Varying a nanobody against a bacterial cupin protein

The starting design is a 116-residue nanobody that sits against strands, loops and a little helix of a bacterial cupin type-2 domain-containing protein. All structures and binding effects described here are computed, and none is measured.

Target sequence: MSYFKSANERGSMELVPGARTRTFWGDNMLLSLVEIDANSEVPKHTHPHEQGGIVIEGEMEMGIAGEVRVLKPGDMYIIPGDVEHYAKCGAIPAKALDIFSPVRTEFQY

Starting nanobody sequence: QLQLVESGGGLVQAGGSMRLSCAASGSIINFFMGWHRQAPGKQRELVAAIFILGTYYDDSVKGRFTISRDNTKNTVYLQMNSLKVEDTAVYYCARKDFGGKGDDYWGQGTQVTVSS

Co-folded model of the target and the binder:
Amino acid sequence: MSYFKSANERGSMELVPGARTRTFWGDNMLLSLVEIDANSEVPKHTHPHEQGGIVIEGEMEMGIAGEVRVLKPGDMYIIPGDVEHYAKCGAIPAKALDIFSPVRTEFQY
Amino acid sequence: QLQLVESGGGLVQAGGSMRLSCAASGSIINFFMGWHRQAPGKQRELVAAIFILGTYYDDSVKGRFTISRDNTKNTVYLQMNSLKVEDTAVYYCARKDFGGKGDDYWGQGTQVTVSS
Repeated sequence: MSYFKSANERGSMELVPGARTRTFWGDNMLLSLVEIDANSEVPKHTHPHEQGGIVIEGEMEMGIAGEVRVLKPGDMYIIPGDVEHYAKCGAIPAKALDIFSPVRTEFQY
Repeated sequence: QLQLVESGGGLVQAGGSMRLSCAASGSIINFFMGWHRQAPGKQRELVAAIFILGTYYDDSVKGRFTISRDNTKNTVYLQMNSLKVEDTAVYYCARKDFGGKGDDYWGQGTQVTVSS
């Protein structure tokens, strides 16, 4: 496989209604380019993988362990493993890059 | 059609542990799978879920209950520890078909009774 990844080299995978991702991975990390439609939500959940990310386009509300922020392009986050979080969009949809370590096997397709 | 069959319920003393199982007749991988409960005179409430994004727990069970699945057996589990009398209910396994607006599949339920 090439060291370089392009979003258009594979189709998206639905996460929940109104949110989808395109993923690419190596041995120890997974890149997840996520899109959230306007008026859509990634509901509150946990997973053991540590998650970092950055908003690329639009804006989204994100809650992490009860702390809530509205994130804009360039804003970053680190979510330790097993920490509860959600994201939701109002009228403006969002695109973000999420990075997981270790690799989330459920996001490999 | 998908069938869900719960098992593992019964009588347990407060402070005890119990594991519920939900066997599916078809694939549950990456679907939203939830455990709900309904106590007498109460509305059915979601207590735990497992789906592609991860897991969810209601605040009333957080730290005490653990949802998991065995993909090779198409089975979802609910490990219940430190049980309280308030956990007494019929527990239902469910699969929500995407968007929360499609057809839901429900099991018949299994009774959990926690005695003081």

Residues are numbered sequentially along each chain, without an antibody numbering scheme. CDR2 makes most of the initial contact. Binder F51 lies against target V16, P43 and H45, binder I52 against target M13, L15 and F107, and binder L53 against target L15, V16, V42 and H45. Hydrogen bonds tie this loop to target H45, T46 and R104. Binder F98 in CDR3 rests on target P17, and framework K62 forms a salt bridge with target E84. Each candidate is made from the running best, initially this design.

The first candidate carries L53V, changing the CDR2 leucine that touches target L15, V16, V42 and H45. Next to the running best, this variant is predicted to bind far better, and it is carried forward. Valine keeps target L15, V42 and H45 and a backbone hydrogen bond to R104, while binder F32 and Y56 gain contact with target P43 and K44, respectively. With bulky binder F51 nearby, a shorter side chain may let the surrounding loops settle closer.

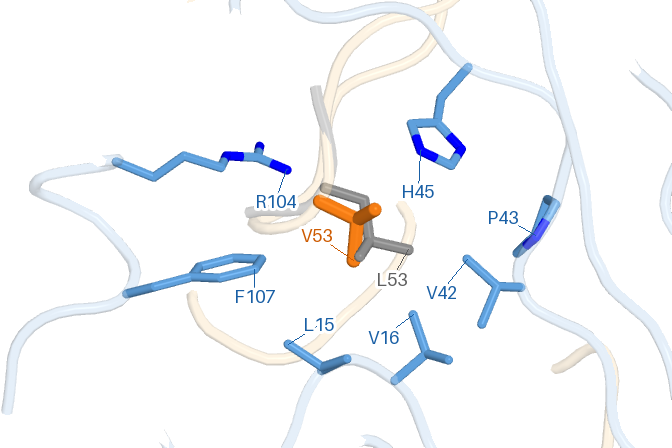
L53V is shown with the old side chain in gray, the new one in orange, and target residues including L15, V42, H45 and R104 in blue. Only one of the repeated predictions is pictured each time, with dashes for its possible hydrogen bonds; the description keeps to bonds found in a majority of the models.

D97N changes a CDR3 aspartate that rests on target P17. Introducing it is predicted to raise binding, so the running best now carries V53 and N97. The asparagine only grazes that proline, but its neighbor F98 gains a backbone-to-backbone hydrogen bond with target E41. Removing a negative charge may ease the loop's approach to this acidic residue.

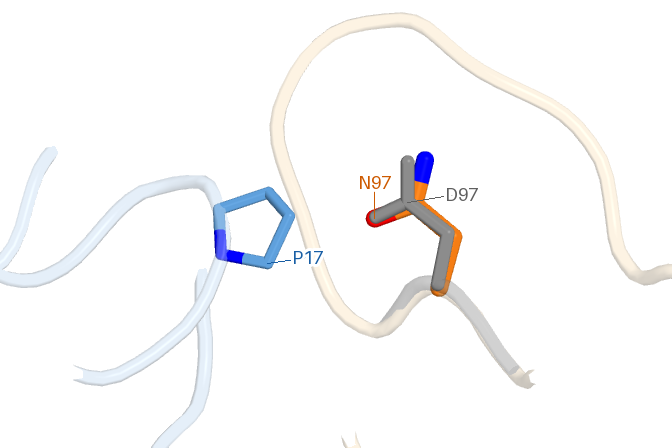
D97N is shown beside target P17.

Consider F51V with F98V. Binder F51 now covers target V16, V42, P43 and H45, and binder F98 lies on target E41 and P43. Relative to the running best, predicted affinity is greatly lowered. No reliable bound arrangement emerges. Valines probably cover too little of the surface that the rings occupied, although their separate effects are unknown.

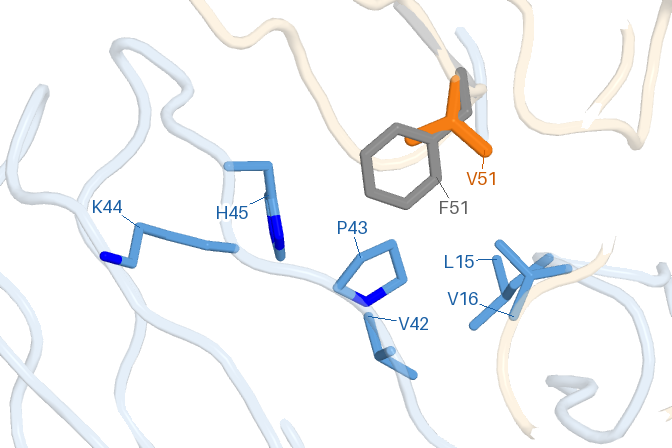
F51V is shown with target residues including V16, V42, P43 and H45.

The next mutations are F32I, at a CDR1 ring touching target P43, and G99H, at a CDR3 glycine skimming target P17, N39 and S40. Computed affinity falls steeply. The histidine reaches target P17, but the isoleucine finds no lasting partner, and binder N30 and F31 lose their respective contacts with target E14 and P17. CDR1 seems to lift away, which either mutation could cause.

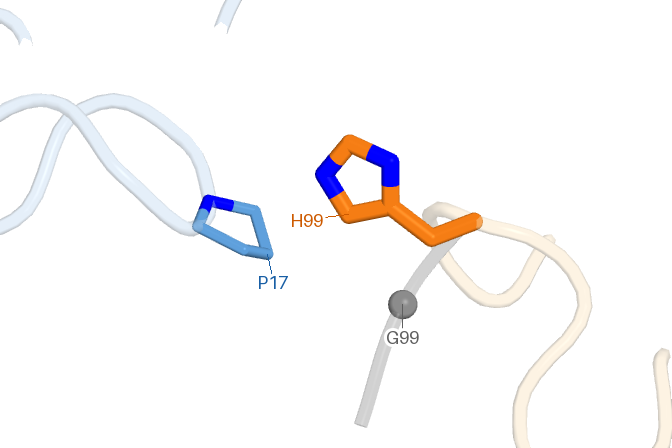
G99H is shown near target P17, with the old binder laid onto the new pose.

Y57N replaces a CDR2 tyrosine that only brushes target E84. Next to the running best, the variant is predicted to bind far worse. Asparagine brushes the same residue, so the local contact does not explain the result. Binder N30, F31 and F32 all lose their packing, which suggests that the tyrosine helps position the loops indirectly.

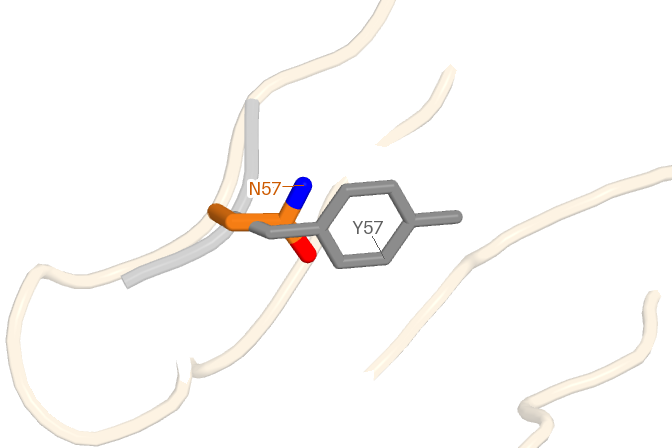
Y57N is shown with no target residue close enough to be drawn.

N30D and G99V alter the binder asparagine resting on target E14 and the glycine near target P17, N39 and S40. Introducing both is expected to lower binding sharply. Neither new residue holds a contact, and binder F31 and F32 also come away. The aspartate may be repelled by target E14, or valine may restrict a backbone that needs glycine's freedom.

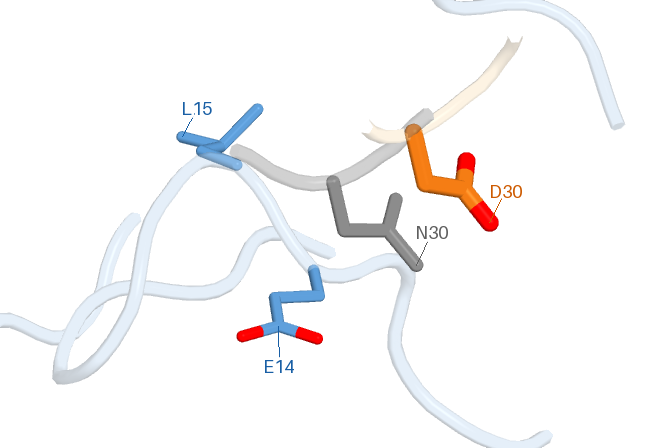
N30D is shown beside target E14 and L15.

Consider F31I with N97V, where the binder's ring lies on target P17 and its asparagine grazes the same proline. Modelled affinity is much lower than that of the running best. Neither replacement stays in touch with the target, and binder N30 and F32 lose their packing. Aromatic rings stack well on proline, so losing one is a plausible contributor.

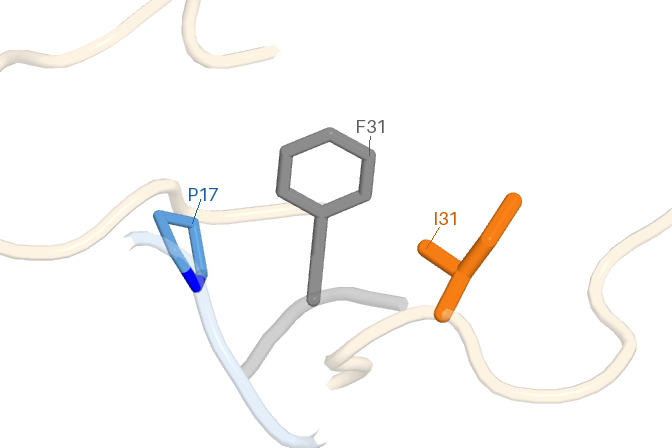
F31I is shown beside target P17.

CDR2 is next modified through G54Y and Y56E. The glycine lightly meets target H45, T46 and R104, while the tyrosine leans on target K44 and E84. Predicted affinity falls greatly, and the complex has no dependable pose. A large ring may not fit in the glycine's place, and the new glutamate may repel target E84, but this candidate cannot separate the two.

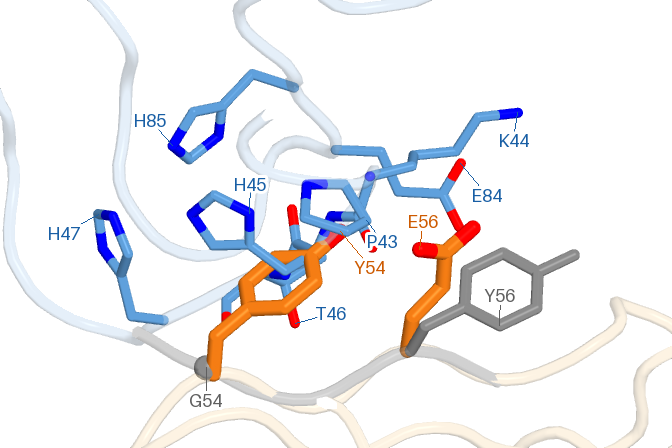
G54Y and Y56E are shown near target K44, H45, T46 and E84, with the variant laid onto the earlier design's pose.

F51L changes only the ring spanning target V16, V42, P43 and H45. Compared with the running best, this variant is computed to bind far worse. Leucine retains just target P43, and binder F98 loses its hydrogen bond to target E41. Hydrophobic character alone seems insufficient here while binder position 53 holds a small valine.

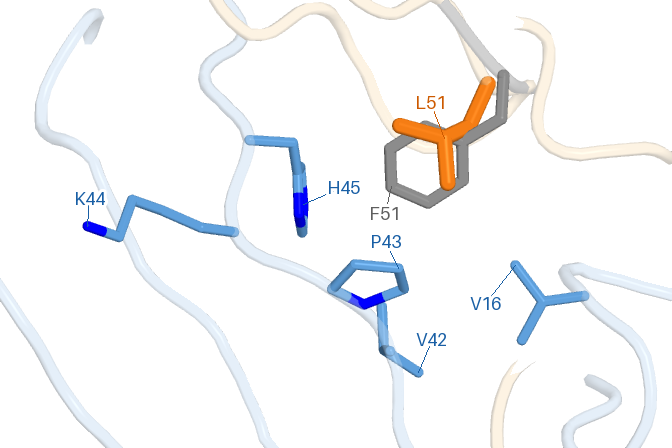
F51L is shown with target V16, V42, P43, K44 and H45.

F51E puts a carboxylate in place of that same ring over target V16, V42, P43 and H45. Introducing it is predicted to lower binding severely. No trustworthy pose remains to inspect, but burying a charge against this largely nonpolar patch is likely to be costly.

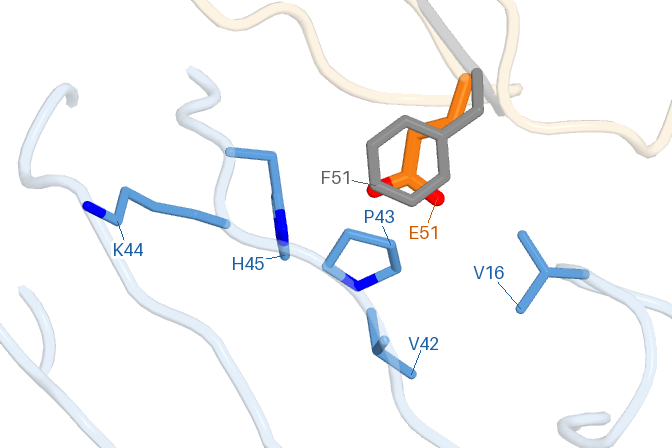
F51E is shown near target V16, V42, P43 and H45, with the variant laid onto the earlier design's pose.

Consider F31N, which removes the CDR1 ring from target P17 with no accompanying mutation. Relative to the running best, expected affinity is greatly lowered. The asparagine makes no persistent contact, and binder N30 and F32 lose theirs, although CDR2 gains hydrogen bonds. This supports the idea that the ring on the proline anchors CDR1.

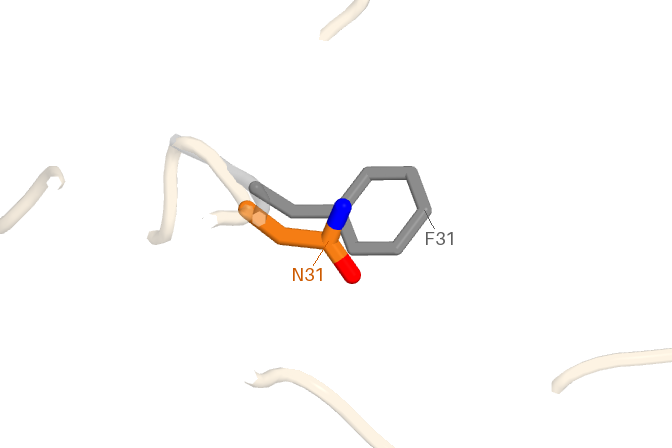
F31N is shown with the old binder laid onto the new pose and no target residue near enough to draw.

With F98L, the binder is modified at the CDR3 ring lying on target E41 and P43, and its predicted affinity falls. Leucine moves to target V16 and P17, the backbone bond to target E41 disappears, and CDR1 loses its packing. The ring may be what holds CDR3 in a position compatible with CDR1.

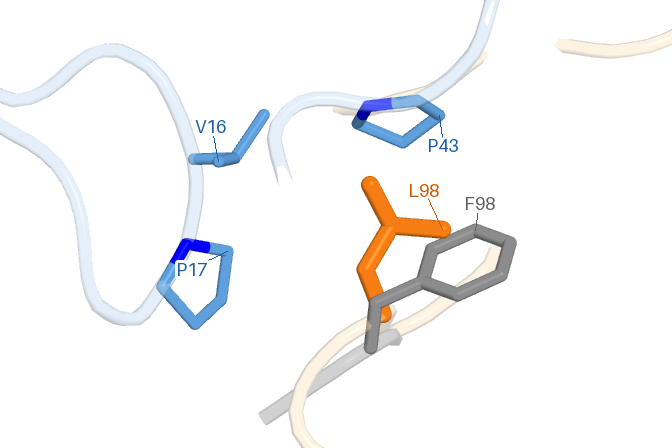
F98L is shown with target V16, P17 and P43, the old binder laid onto the new pose.

N30P replaces the CDR1 asparagine that touches target E14. Next to the running best, the variant is modelled to bind worse. Proline keeps that contact, but binder F51 loses target V42 and binder F98 loses its bond to target E41. A stiffer backbone may shift how the whole nanobody sits.

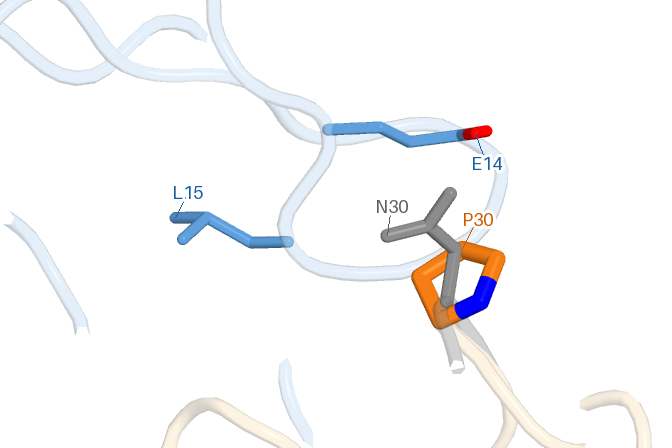
N30P is shown beside target E14 and L15.

V53L restores the starting leucine where valine meets target L15, V42 and H45. Introducing it is predicted to lower binding by a wide margin. Leucine keeps those partners and adds target F107, yet binder F51 loses target V42. The two binder side chains may compete for room, so an added contact need not mean a better fit.

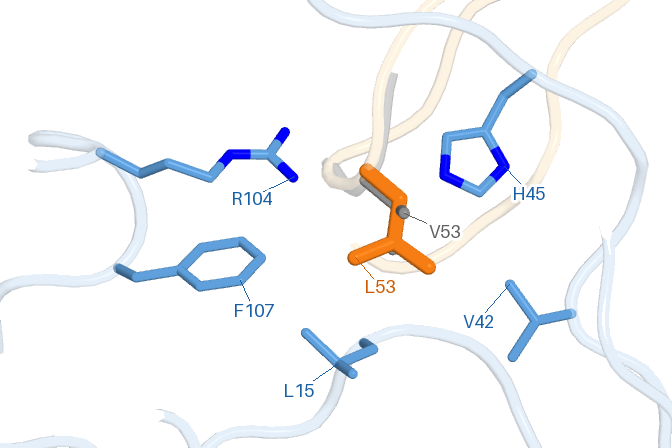
V53L is shown with target L15, V42, H45, R104 and F107.

Consider F51S with V53F. The old ring covers target V16, V42, P43 and H45, and the valine touches target L15, V42 and H45. Predicted affinity is raised, and this candidate becomes the running best, with N97 retained. Serine has no stable contact, while binder F53 spans target L15, V16, V42 and H45 and keeps the backbone bond to R104. Binder F32 now reaches target V16, and binder N30 hydrogen-bonds to the backbone of target E14 and L15. The ring appears to have moved from one position to the other, with serine making room, although neither mutation is tested alone.

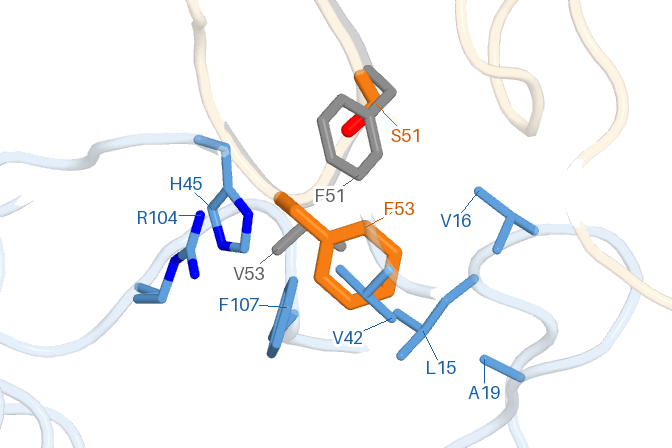
V53F and F51S are shown with target residues including L15, V16, V42 and H45.

Through F32K, the binder is modified at the CDR1 ring that now touches target V16 and P43, and its computed affinity falls steeply. The variant has no convincing bound pose. A flexible, charged lysine is probably a poor partner for these nonpolar residues.

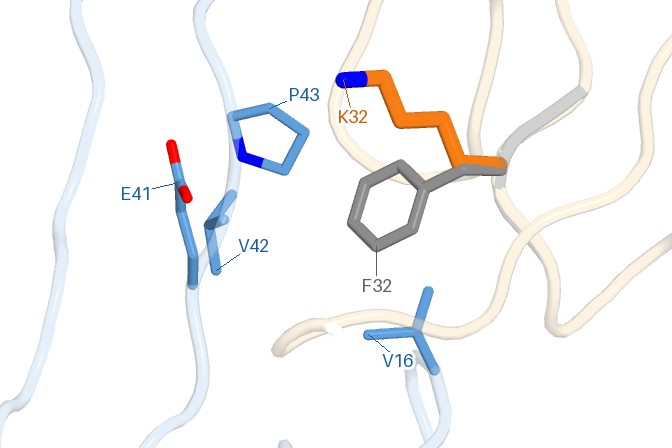
F32K is shown near target V16, E41, V42 and P43, with the variant laid onto the earlier design's pose.

F98L is tried again, now alongside S51 and F53, with the old ring still on target E41 and P43. Next to the running best, this variant is predicted to bind far worse. Leucine keeps target P43 but loses both the packing and the backbone bond at E41. That bond disappears in both backgrounds, suggesting that the ring helps align the backbone.

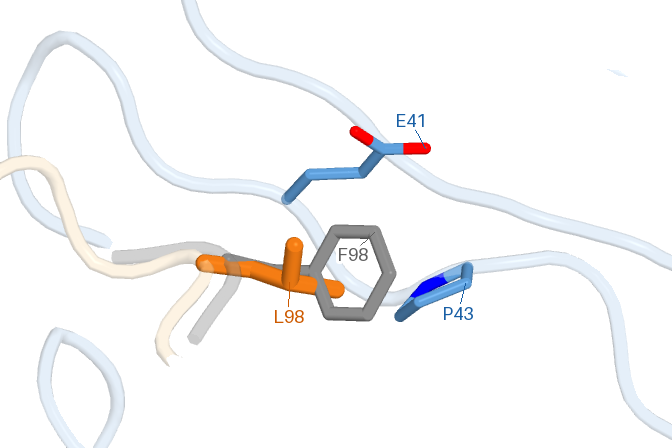
F98L is shown beside target E41 and P43.

The best design overall differs from the start by F51S, L53F and D97N. It is predicted to bind far better than the start, and its interface is modelled with confidence.

Final nanobody sequence: QLQLVESGGGLVQAGGSMRLSCAASGSIINFFMGWHRQAPGKQRELVAAISIFGTYYDDSVKGRFTISRDNTKNTVYLQMNSLKVEDTAVYYCARKNFGGKGDDYWGQGTQVTVSS

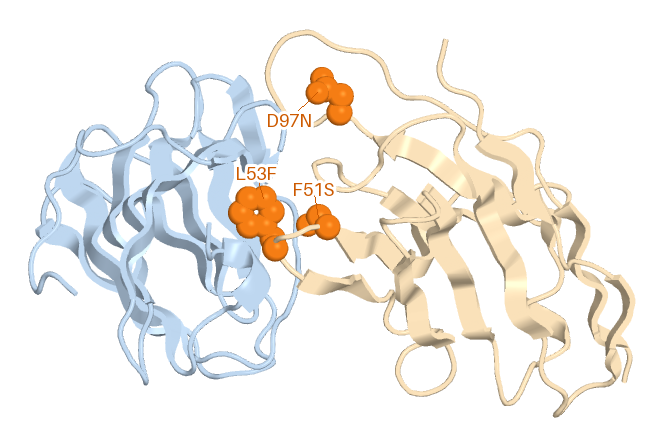
The whole final complex is shown with the target in pale blue, the binder in pale orange, and the side chains that differ from the start as orange spheres.

The predictions favor a binder that covers target L15, V16, V42 and H45 with an aromatic ring from CDR2. Binder positions 51 and 53 are best chosen together: S51 with F53 leads, F51 with V53 follows, and F51 with L53 trails far behind. Beside them, hydrophobic binder I52 meets target L15, E106 and F107, binder Y56 leans on target K44 and E84, and backbone hydrogen bonds fasten the loop to target R104 and T46.

Around this center, the predictions favor rings at binder F31, F32 and F98, lying on target P17, on V16 and P43, and on E41 and P43, respectively. They also favor neutral asparagines at binder positions 30 and 97, in loops that approach target E14 and E41, and keeping binder Y57 despite its faint contact. They disfavor charges on the nonpolar patch, proline at binder position 30, and removing a ring without another to take its place. Enlarging binder G54 or G99 also looks risky, although those mutations appear only in combination with others.